# Editing a nanobody against a Flavobacterium IPExxxVDY family protein

Target, an IPExxxVDY family protein from Flavobacterium: MCTLQILNRTNNGLLFFCQHSALYNLSFNNLTFNFDTTEFDRFRVYLNSIDSDYWEKEYENSIYEKKIPIPTLQNNFIILLNRYELEELKILVDFSHRARLLAPEEINYKMIYN

Starting nanobody: QVQLVESGGGVVQPGRSLRLSCAASGFRFRVLNMGWYRQAPGKQRELVARIHIAYEIPNYADSVKGRFTISRDNSKNTMYLQMNSLKPEDTAVYYCAALELDSDLRLKLHWGQGTQVTVSS

Structure prediction before any mutation:
């Protein structure tokens, strides 16, 4: 049985940690990430370093509506966010004040004990 | 315009070390990763080492793991490849490369001119 620790929740996101696997699960809109501790730490640091004004100006004339690129570890995969999505994602990964342990029945997923 | 200039190549004996440098200019925040590729005569260019700028996570080809180290000097906008325990099969032209997200949000791979590394007994 994996005891899940909900670390944060937003309108479009959920961050939890599974102590058995030692992985952060970050769900945001249609995306799901599974990070080890190092990957999550680096992702959080990177998100907080992003200058939205710079990227919005740099890509103001591009055909894409969302102007803020979030790189992934895949060379051929870039996520595009708008300013509001980025701010929500930053809040989601900043979990120092919101961690609590969920009971298994509070989890919306198929994490079931036979 | 993105420019990459390699230096530090040369002729060395097996078991010795070299340190390659790549000075980068012409872009600041649009580079996603940087790396070193090599091409031996009659062979295709192959990845040696790469470092992701945002995540600071390096990746290495299996043939160089434990011998080569990629690093960056943020103050000089320079990337390095420390090559230890060199073998004759490391002989190649080494190219610095940068993956840029261009002004149209397309991925563009930039190359340097290359620096020769020769490992001979």
């Amino acid at each position: 049985m994996c005891t899940l620790q909900i670390l944060n929740r937003t309108n479009n996101g959920l961050l939890f940690f599974c102590q058995h696997s030692a992985l952060y699960n970050l769900s945001f809109n249609n995306l799901t990430f599974n990070f080890d501790t190092t990957e999550f730490d680096r992702f959080r640091v990177y998100l907080n370093s992003i200058d939205s004004d710079y990227w919005e100006k740099e890509y103001e004339n591009s055909i894409y509506e969302k102007k803020i690129p979030i790189p992934t570890l895949q060379n051929n995969f870039i996520i595009l966010l708008n300013r509001y999505e980025l701010e929500e994602l930053k809040i989601l990964v900043d979990f120092s004040h919101r961690a609590r342990l969920l009971a298994p029945e509070e989890i919306n997923y198929k994490m079931i004990y036979n | 315009q993105v420019q990459l200039v390699e230096s530090g190549g040369g002729v060395v004996q097996p078991g010795r070390s070299l340190r390659l440098s790549c000075a980068a200019s012409g872009f600041r925040f649009r580079v996603l990763n940087m790396g070193w590729y090599r091409q031996a005569p009659g062979k295709q260019r192959e990845l040696v080492a790469r470092i992701h700028i945002a995540y600071e996570i390096p990746n290495y080809a299996d043939s160089v793991k434990g011998r080569f180290t990629i690093s960056r000097d943020n103050s000089k906008n320079t990337m390095y490849l420390q090559m230890n325990s060199l073998k004759p099969e490391d002989t190649a032209v080494y190219y610095c490369a940068a993956l840029e997200l261009d002004s149209d949000l397309r991925l563009k791979l930039h190359w340097g001119q290359g620096t020769q590394v020769t490992v001979s007994s």

The site spans helical target residues (R42, F43, Y46, W55, E58, Y59), nonpolar strand residues (P69, P71, I78, L80) and loops, including one from T72 to F77. The nanobody starts with CDR1 mainly near the target's W55 and E58, CDR2 around its R42 and P71, and CDR3 around its Y59. Numbering runs sequentially along each chain and follows no antibody scheme. All structures and effects on binding are computed judgments of a modelled interface, not measurements.

## 1. R30F and H52N

With R30F in CDR1 and H52N in CDR2, predicted affinity rises, and this candidate becomes the current lead.

Binder R30 lies against target W55 and forms a salt bridge with E58. Phenylalanine gives up that bridge but reaches the target's Y46, Y59, P69 and P71 as well as W55, and its backbone hydrogen-bonds to Y59. Aromatic rings and prolines plausibly suit a phenyl group. Binder N52 keeps the histidine's hydrogen bond to the target's T72 backbone, with less packing. Neither edit can be credited separately.

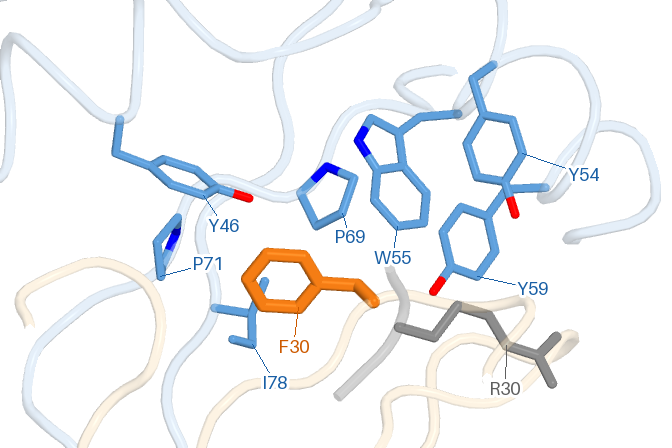
R30F, with the old side chain in gray, the new one in orange, and target residues including Y46, W55, Y59, P69 and P71 in blue. Each close-up shows one of several predicted models, with close polar atoms joined by dashes; the text goes by what most predictions agree on, which may be fewer bonds.

## 2. N33S and L99F

N33S in CDR1 and L99F in CDR3 leave predicted affinity about level, so the current lead stays.

Serine, also small and polar, preserves the hydrogen bond from binder position 33 to target N75. The larger ring at 99 only grazes N75, as leucine does, and so adds no real packing. Binder L101 loses a backbone hydrogen bond to target Y59 without evident net cost.

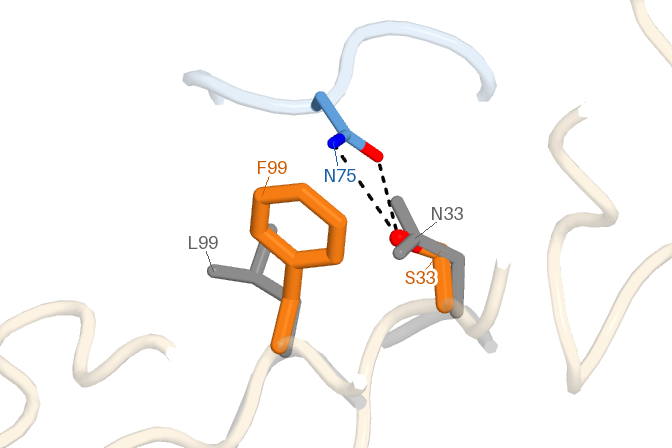
N33S and L99F beside target N75.

## 3. E56G and D102Y

Predicted affinity falls sharply with E56G in CDR2 and D102Y in CDR3, and both are dropped.

Glycine removes the salt bridge from binder E56 to target R42 and may loosen the loop. Tyrosine at 102 offers little in return, skimming target Y59 just as aspartate does. Packing also disappears between binder F30 and target Y59, and between binder L105 and target L80. Either edit could be responsible.

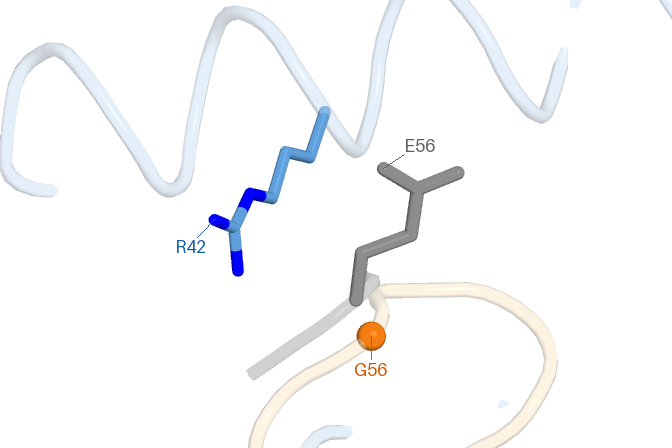
E56G beside target R42.

## 4. R28N and S103I

This candidate pairs R28N in CDR1 with S103I in CDR3, and predicted affinity falls steeply. The current lead is unchanged.

Binder R28 forms a salt bridge with target E58 and a backbone hydrogen bond to target Y54, whereas the shorter, neutral asparagine hardly reaches either. Binder I103 now rests on target Y59, while binder F30 loses both its packing and its hydrogen bond there. The new bulk may disturb the fit around Y59, though the edits are not separated.

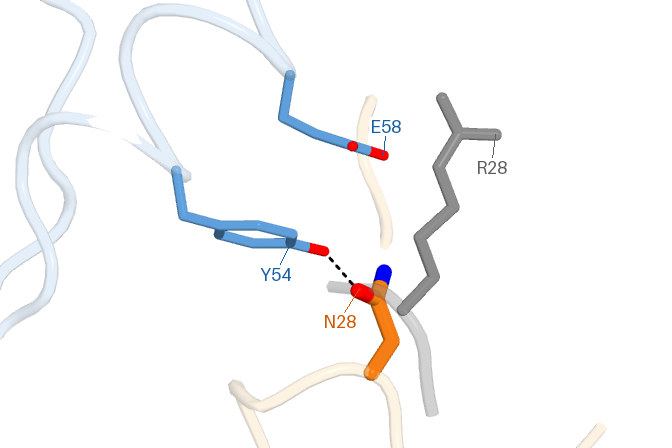
R28N with target Y54 and E58.

## 5. F30R and L105I

Reverting F30R in CDR1 while adding L105I in CDR3 holds predicted affinity roughly steady. The candidate is not adopted.

Arginine trades the broad aromatic contacts for its earlier ones with target W55 and E58, while binder R28 loses its own bridge to E58. Isoleucine at 105 meets the same target residues as leucine. A loss at one position may offset a gain at the other, or both effects may be small.

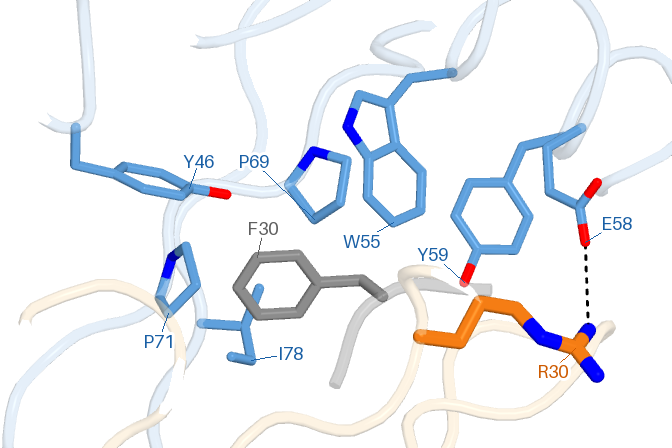
F30R among target Y46, W55, E58, Y59, P69 and P71.

## 6. A54N and Y55E

The neighbouring CDR2 edits A54N and Y55E bring a large fall in predicted affinity and are discarded.

In the current lead, binder A54 sits against target Y46 and P71. Binder Y55 nestles among the target's R42, F43, P71, T72 and L73 and hydrogen-bonds to the P71 backbone. The candidate cannot be placed reliably, so its contacts are unknown. An amide and a carboxylate are probably poor replacements for a methyl group and a ring in this partly nonpolar setting.

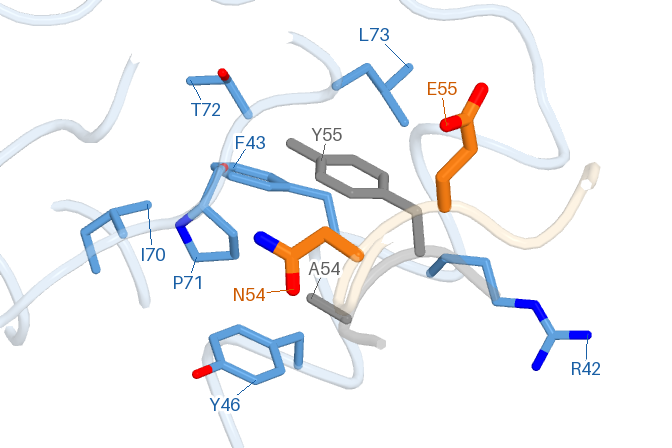
Y55E and A54N, overlaid on the earlier design's pose, with target R42, F43, Y46, P71 and L73.

## 7. Y55T and S103Y

With Y55T in CDR2 and S103Y in CDR3, predicted affinity falls far below that of the current lead, which stays.

Again the modelled placement is uncertain. Threonine has a hydroxyl but is probably too short to reproduce tyrosine's packing and its bond to the target's P71 backbone. Binder S103 only brushes target Y59 and S62, and a bulky ring there may carry its own cost.

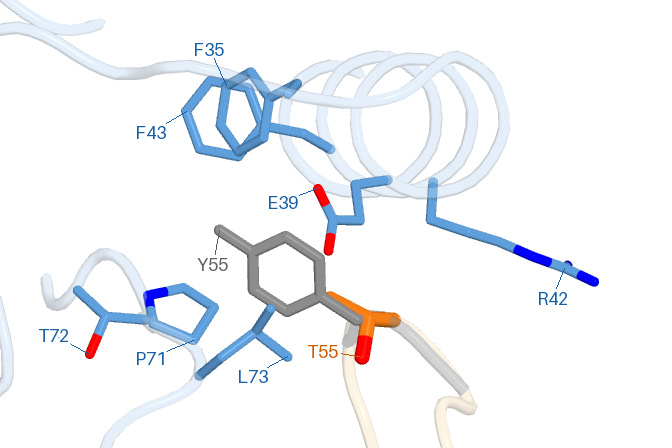
Y55T, overlaid on the earlier design's pose, with target R42, F43, P71, T72 and L73.

## 8. L99N and L105I

Predicted affinity rises with the CDR3 edits L99N and L105I, and both enter the current lead.

Binder L99 makes only marginal contact with target N75, whereas asparagine hydrogen-bonds to its backbone, a reasonable match for a polar loop. Binder I105 keeps leucine's target partners, Y59, S62, Y64 and L80, and its different branching may fit them more snugly. The pair gains even though binder L101 loses its backbone bond to target Y59.

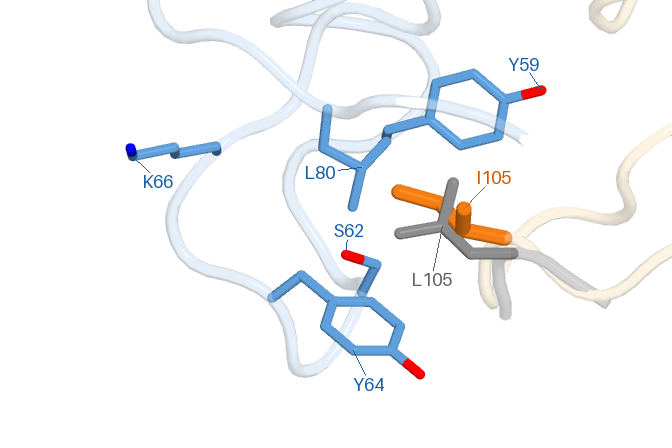
L105I against target Y59, S62, Y64 and L80.

## 9. P58T and N99L

P58T in CDR2 comes with the reversion N99L in CDR3, and predicted affinity falls heavily. Neither is kept.

Leucine touches target N75, but its side chain cannot replace the hydrogen bond. Binder position 58 has no lasting contact with the target in either form, yet proline may hold CDR2 in shape. Consistent with that, binder N52 loses its bond to the target's T72 backbone. Binder L32 also comes away from target P71 and N75.

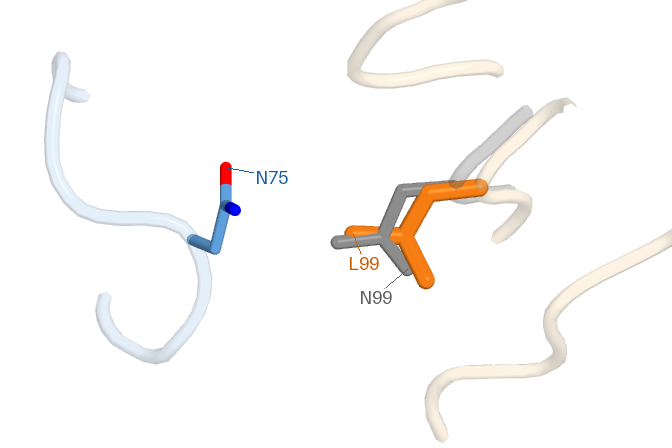
N99L beside target N75.

## 10. R28D and S103F

R28D in CDR1 and S103F in CDR3 produce a fall in predicted affinity, so the current lead stands.

Aspartate loses arginine's contacts with target Y54 and E58, and its negative charge may be unwelcome near that glutamate. The new ring at 103 merely skirts target E58 and Y59, apparently burying little surface. Binder F30 loses its backbone bond to target Y59, and binder E56 its salt bridge with target R42.

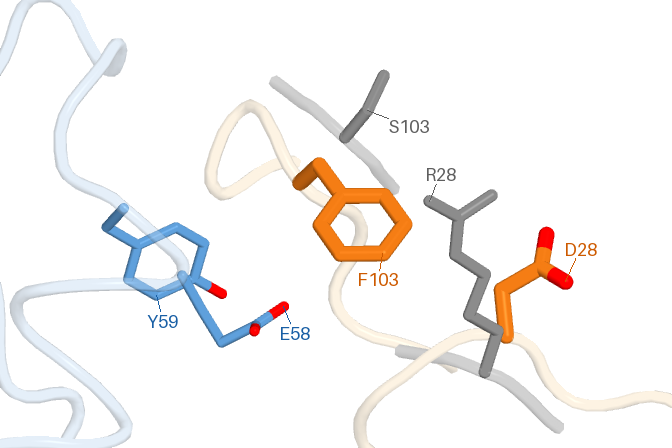
R28D and S103F, with the old binder overlaid on the new pose, near target E58 and Y59.

## 11. F30L and S103Y

Predicted affinity falls when F30L in CDR1 is combined with S103Y in CDR3, and the pair is set aside.

Leucine retains contact with target W55, P69 and P71 but misses Y46 and I78, which the ring reaches, and loses the backbone bond to Y59. Tyrosine at 103 engages the target no more than serine does. Binder Y55 also loses its packing and hydrogen bond at target P71, suggesting that the disturbance spreads to CDR2.

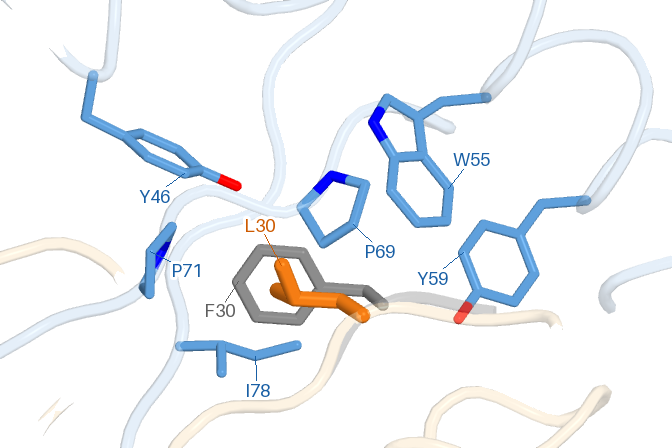
F30L among target Y46, W55, Y59, P69, P71 and I78.

## 12. L32A and Y55S

For L32A in CDR1 with Y55S in CDR2, the fall in predicted affinity is large, and neither edit goes forward.

Both edits shrink well-packed side chains. Binder L32 contacts target P71, N75 and I78, but alanine reaches only P71. Serine at 55 replaces tyrosine's whole network with glancing contact at target R42 and Y46. New hydrogen bonds from binder N33 and Y37 to the target's T72 backbone and N75, respectively, do not appear to compensate.

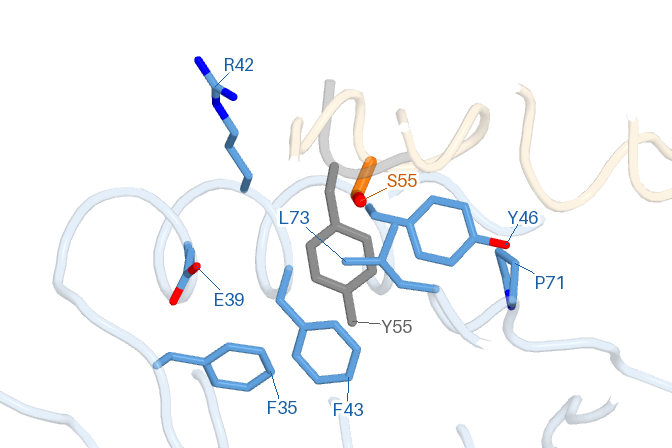
Y55S with target F35, R42, F43, Y46, P71 and L73.

## 13. Y55K and L107F

Y55K in CDR2 and L107F in CDR3 make predicted affinity fall sharply. The current lead remains.

No dependable binding geometry emerges, so only the old contacts can be read. Lysine is long but lacks tyrosine's flat face, and it would bring positive charge near target R42. Binder L107 lies against target N76, and whether phenylalanine fits there is unresolved.

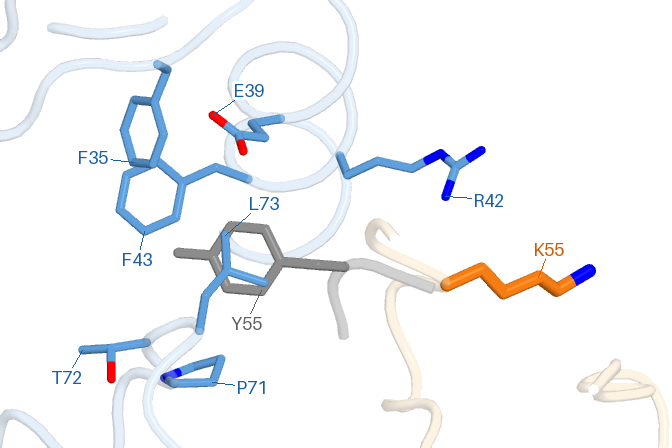
Y55K, overlaid on the earlier design's pose, with target F35, R42, F43, P71 and L73.

## 14. I57T and I105L

This candidate carries I57T in CDR2 and the reversion I105L in CDR3. Predicted affinity falls, and both isoleucines are retained.

Binder T57 still touches target L73 and adds a hydrogen bond to R42, but binder E56 loses its salt bridge to that same arginine. Leucine at 105 keeps target Y59, Y64 and L80 but not S62, and binder L101 parts from target P69. The exchange at R42, looser CDR3 packing or both could explain the result.

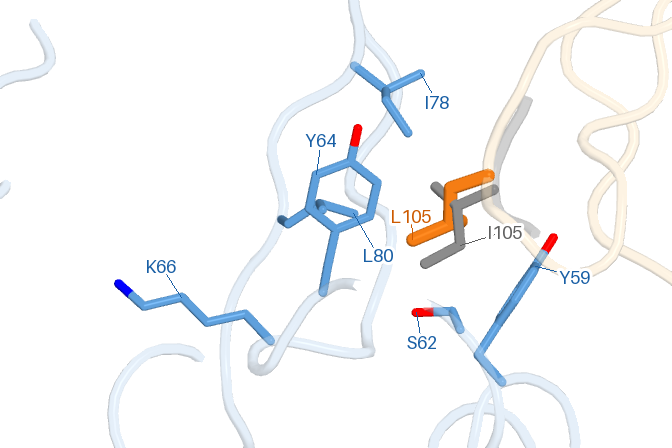
I105L against target Y59, S62, Y64 and L80.

## 15. R28T and L107I

With R28T in CDR1 and L107I in CDR3, predicted affinity rises, and the candidate takes over as the current lead.

Threonine gives up arginine's contacts with target Y54 and E58, so these are evidently dispensable. Isoleucine at 107 meets target N76, as leucine does. Elsewhere, binder N33 gains packing and a hydrogen bond at the backbone of target N75, and binder Y55 reaches target Y46, while binder F30 and L32 lose some contact. The interface may settle differently, but the contacts do not clearly explain the rise.

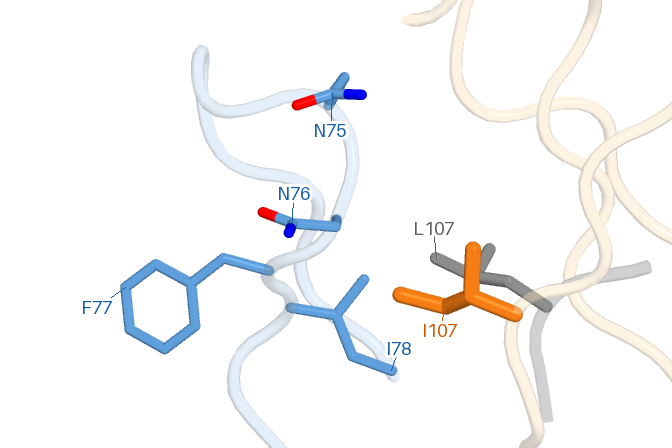
L107I beside target N75, N76, F77 and I78.

## 16. N52H and D104N

Predicted affinity is essentially unchanged by N52H in CDR2 and D104N in CDR3, so neither is carried forward.

Histidine keeps asparagine's bond to the target's T72 backbone and its contact with L73, and adds Q74. Binder position 104 stays at the fringe of target Y64, whether charged or neutral. Binder I107 gains contact with target F77, but the extra packing brings no clear net benefit.

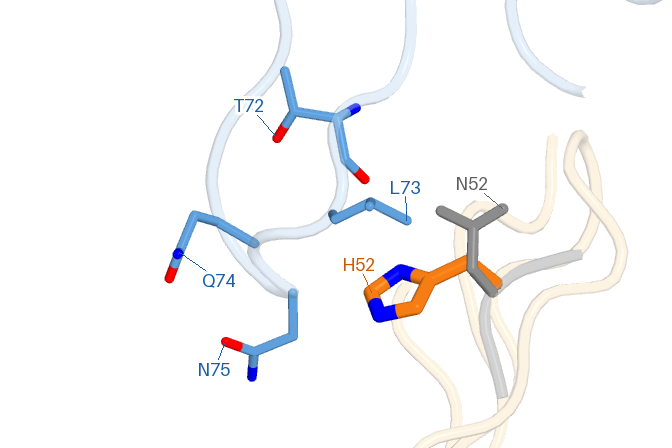
N52H along target T72, L73, Q74 and N75.

## The final design and what the target favors

The best design is candidate 15, which carries R28T, R30F, H52N, L99N, L105I and L107I. Its predicted affinity is far above that of the start, and its interface is modelled with confidence.

Final nanobody: QVQLVESGGGVVQPGRSLRLSCAASGFTFFVLNMGWYRQAPGKQRELVARINIAYEIPNYADSVKGRFTISRDNSKNTMYLQMNSLKPEDTAVYYCAANELDSDIRIKLHWGQGTQVTVSS

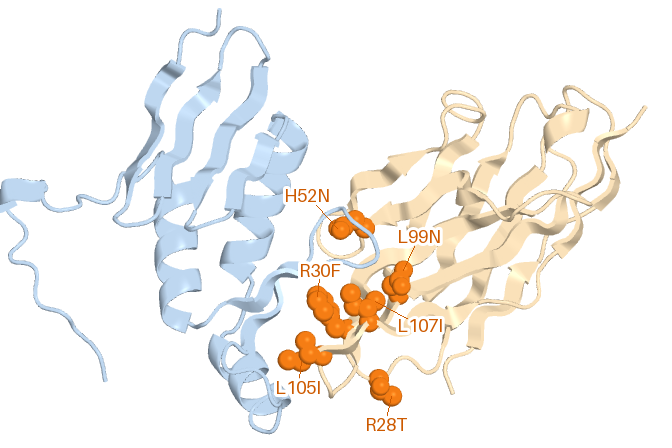
The final complex, with the target in pale blue, the binder in pale orange and side chains that differ from the start as orange spheres.

The predictions most consistently favor tyrosine at binder position 55, where it lies among target R42, F43, Y46 and P71 and bonds to the P71 backbone. Every candidate with a charged or small polar replacement falls steeply in predicted affinity, although each also carries a second edit.

They also favor nonpolar packing across the three loops. In CDR1, binder F30 covers target W55 and P71, and binder L32 meets P71 and I78, though arginine at 30 is tolerated alongside L105I. In CDR2, binder A54 and I57 flank the tyrosine. In CDR3, binder L101 and I105 lie against target Y59 and the nearby strands, with isoleucine the apparent preference at 105.

Along the target's T72 to N75 loop, the predictions favor hydrogen-bonding side chains on the binder: asparagine or serine at 33, asparagine or histidine at 52, and probably asparagine at 99, although its bond is absent from the final model. A salt bridge to target E58 is not required.

On the evidence of paired edits, the predictions disfavor bulky residues at binder position 103, aspartate or asparagine at 28, shrinking L32, and the combinations E56G with D102Y and P58T with N99L.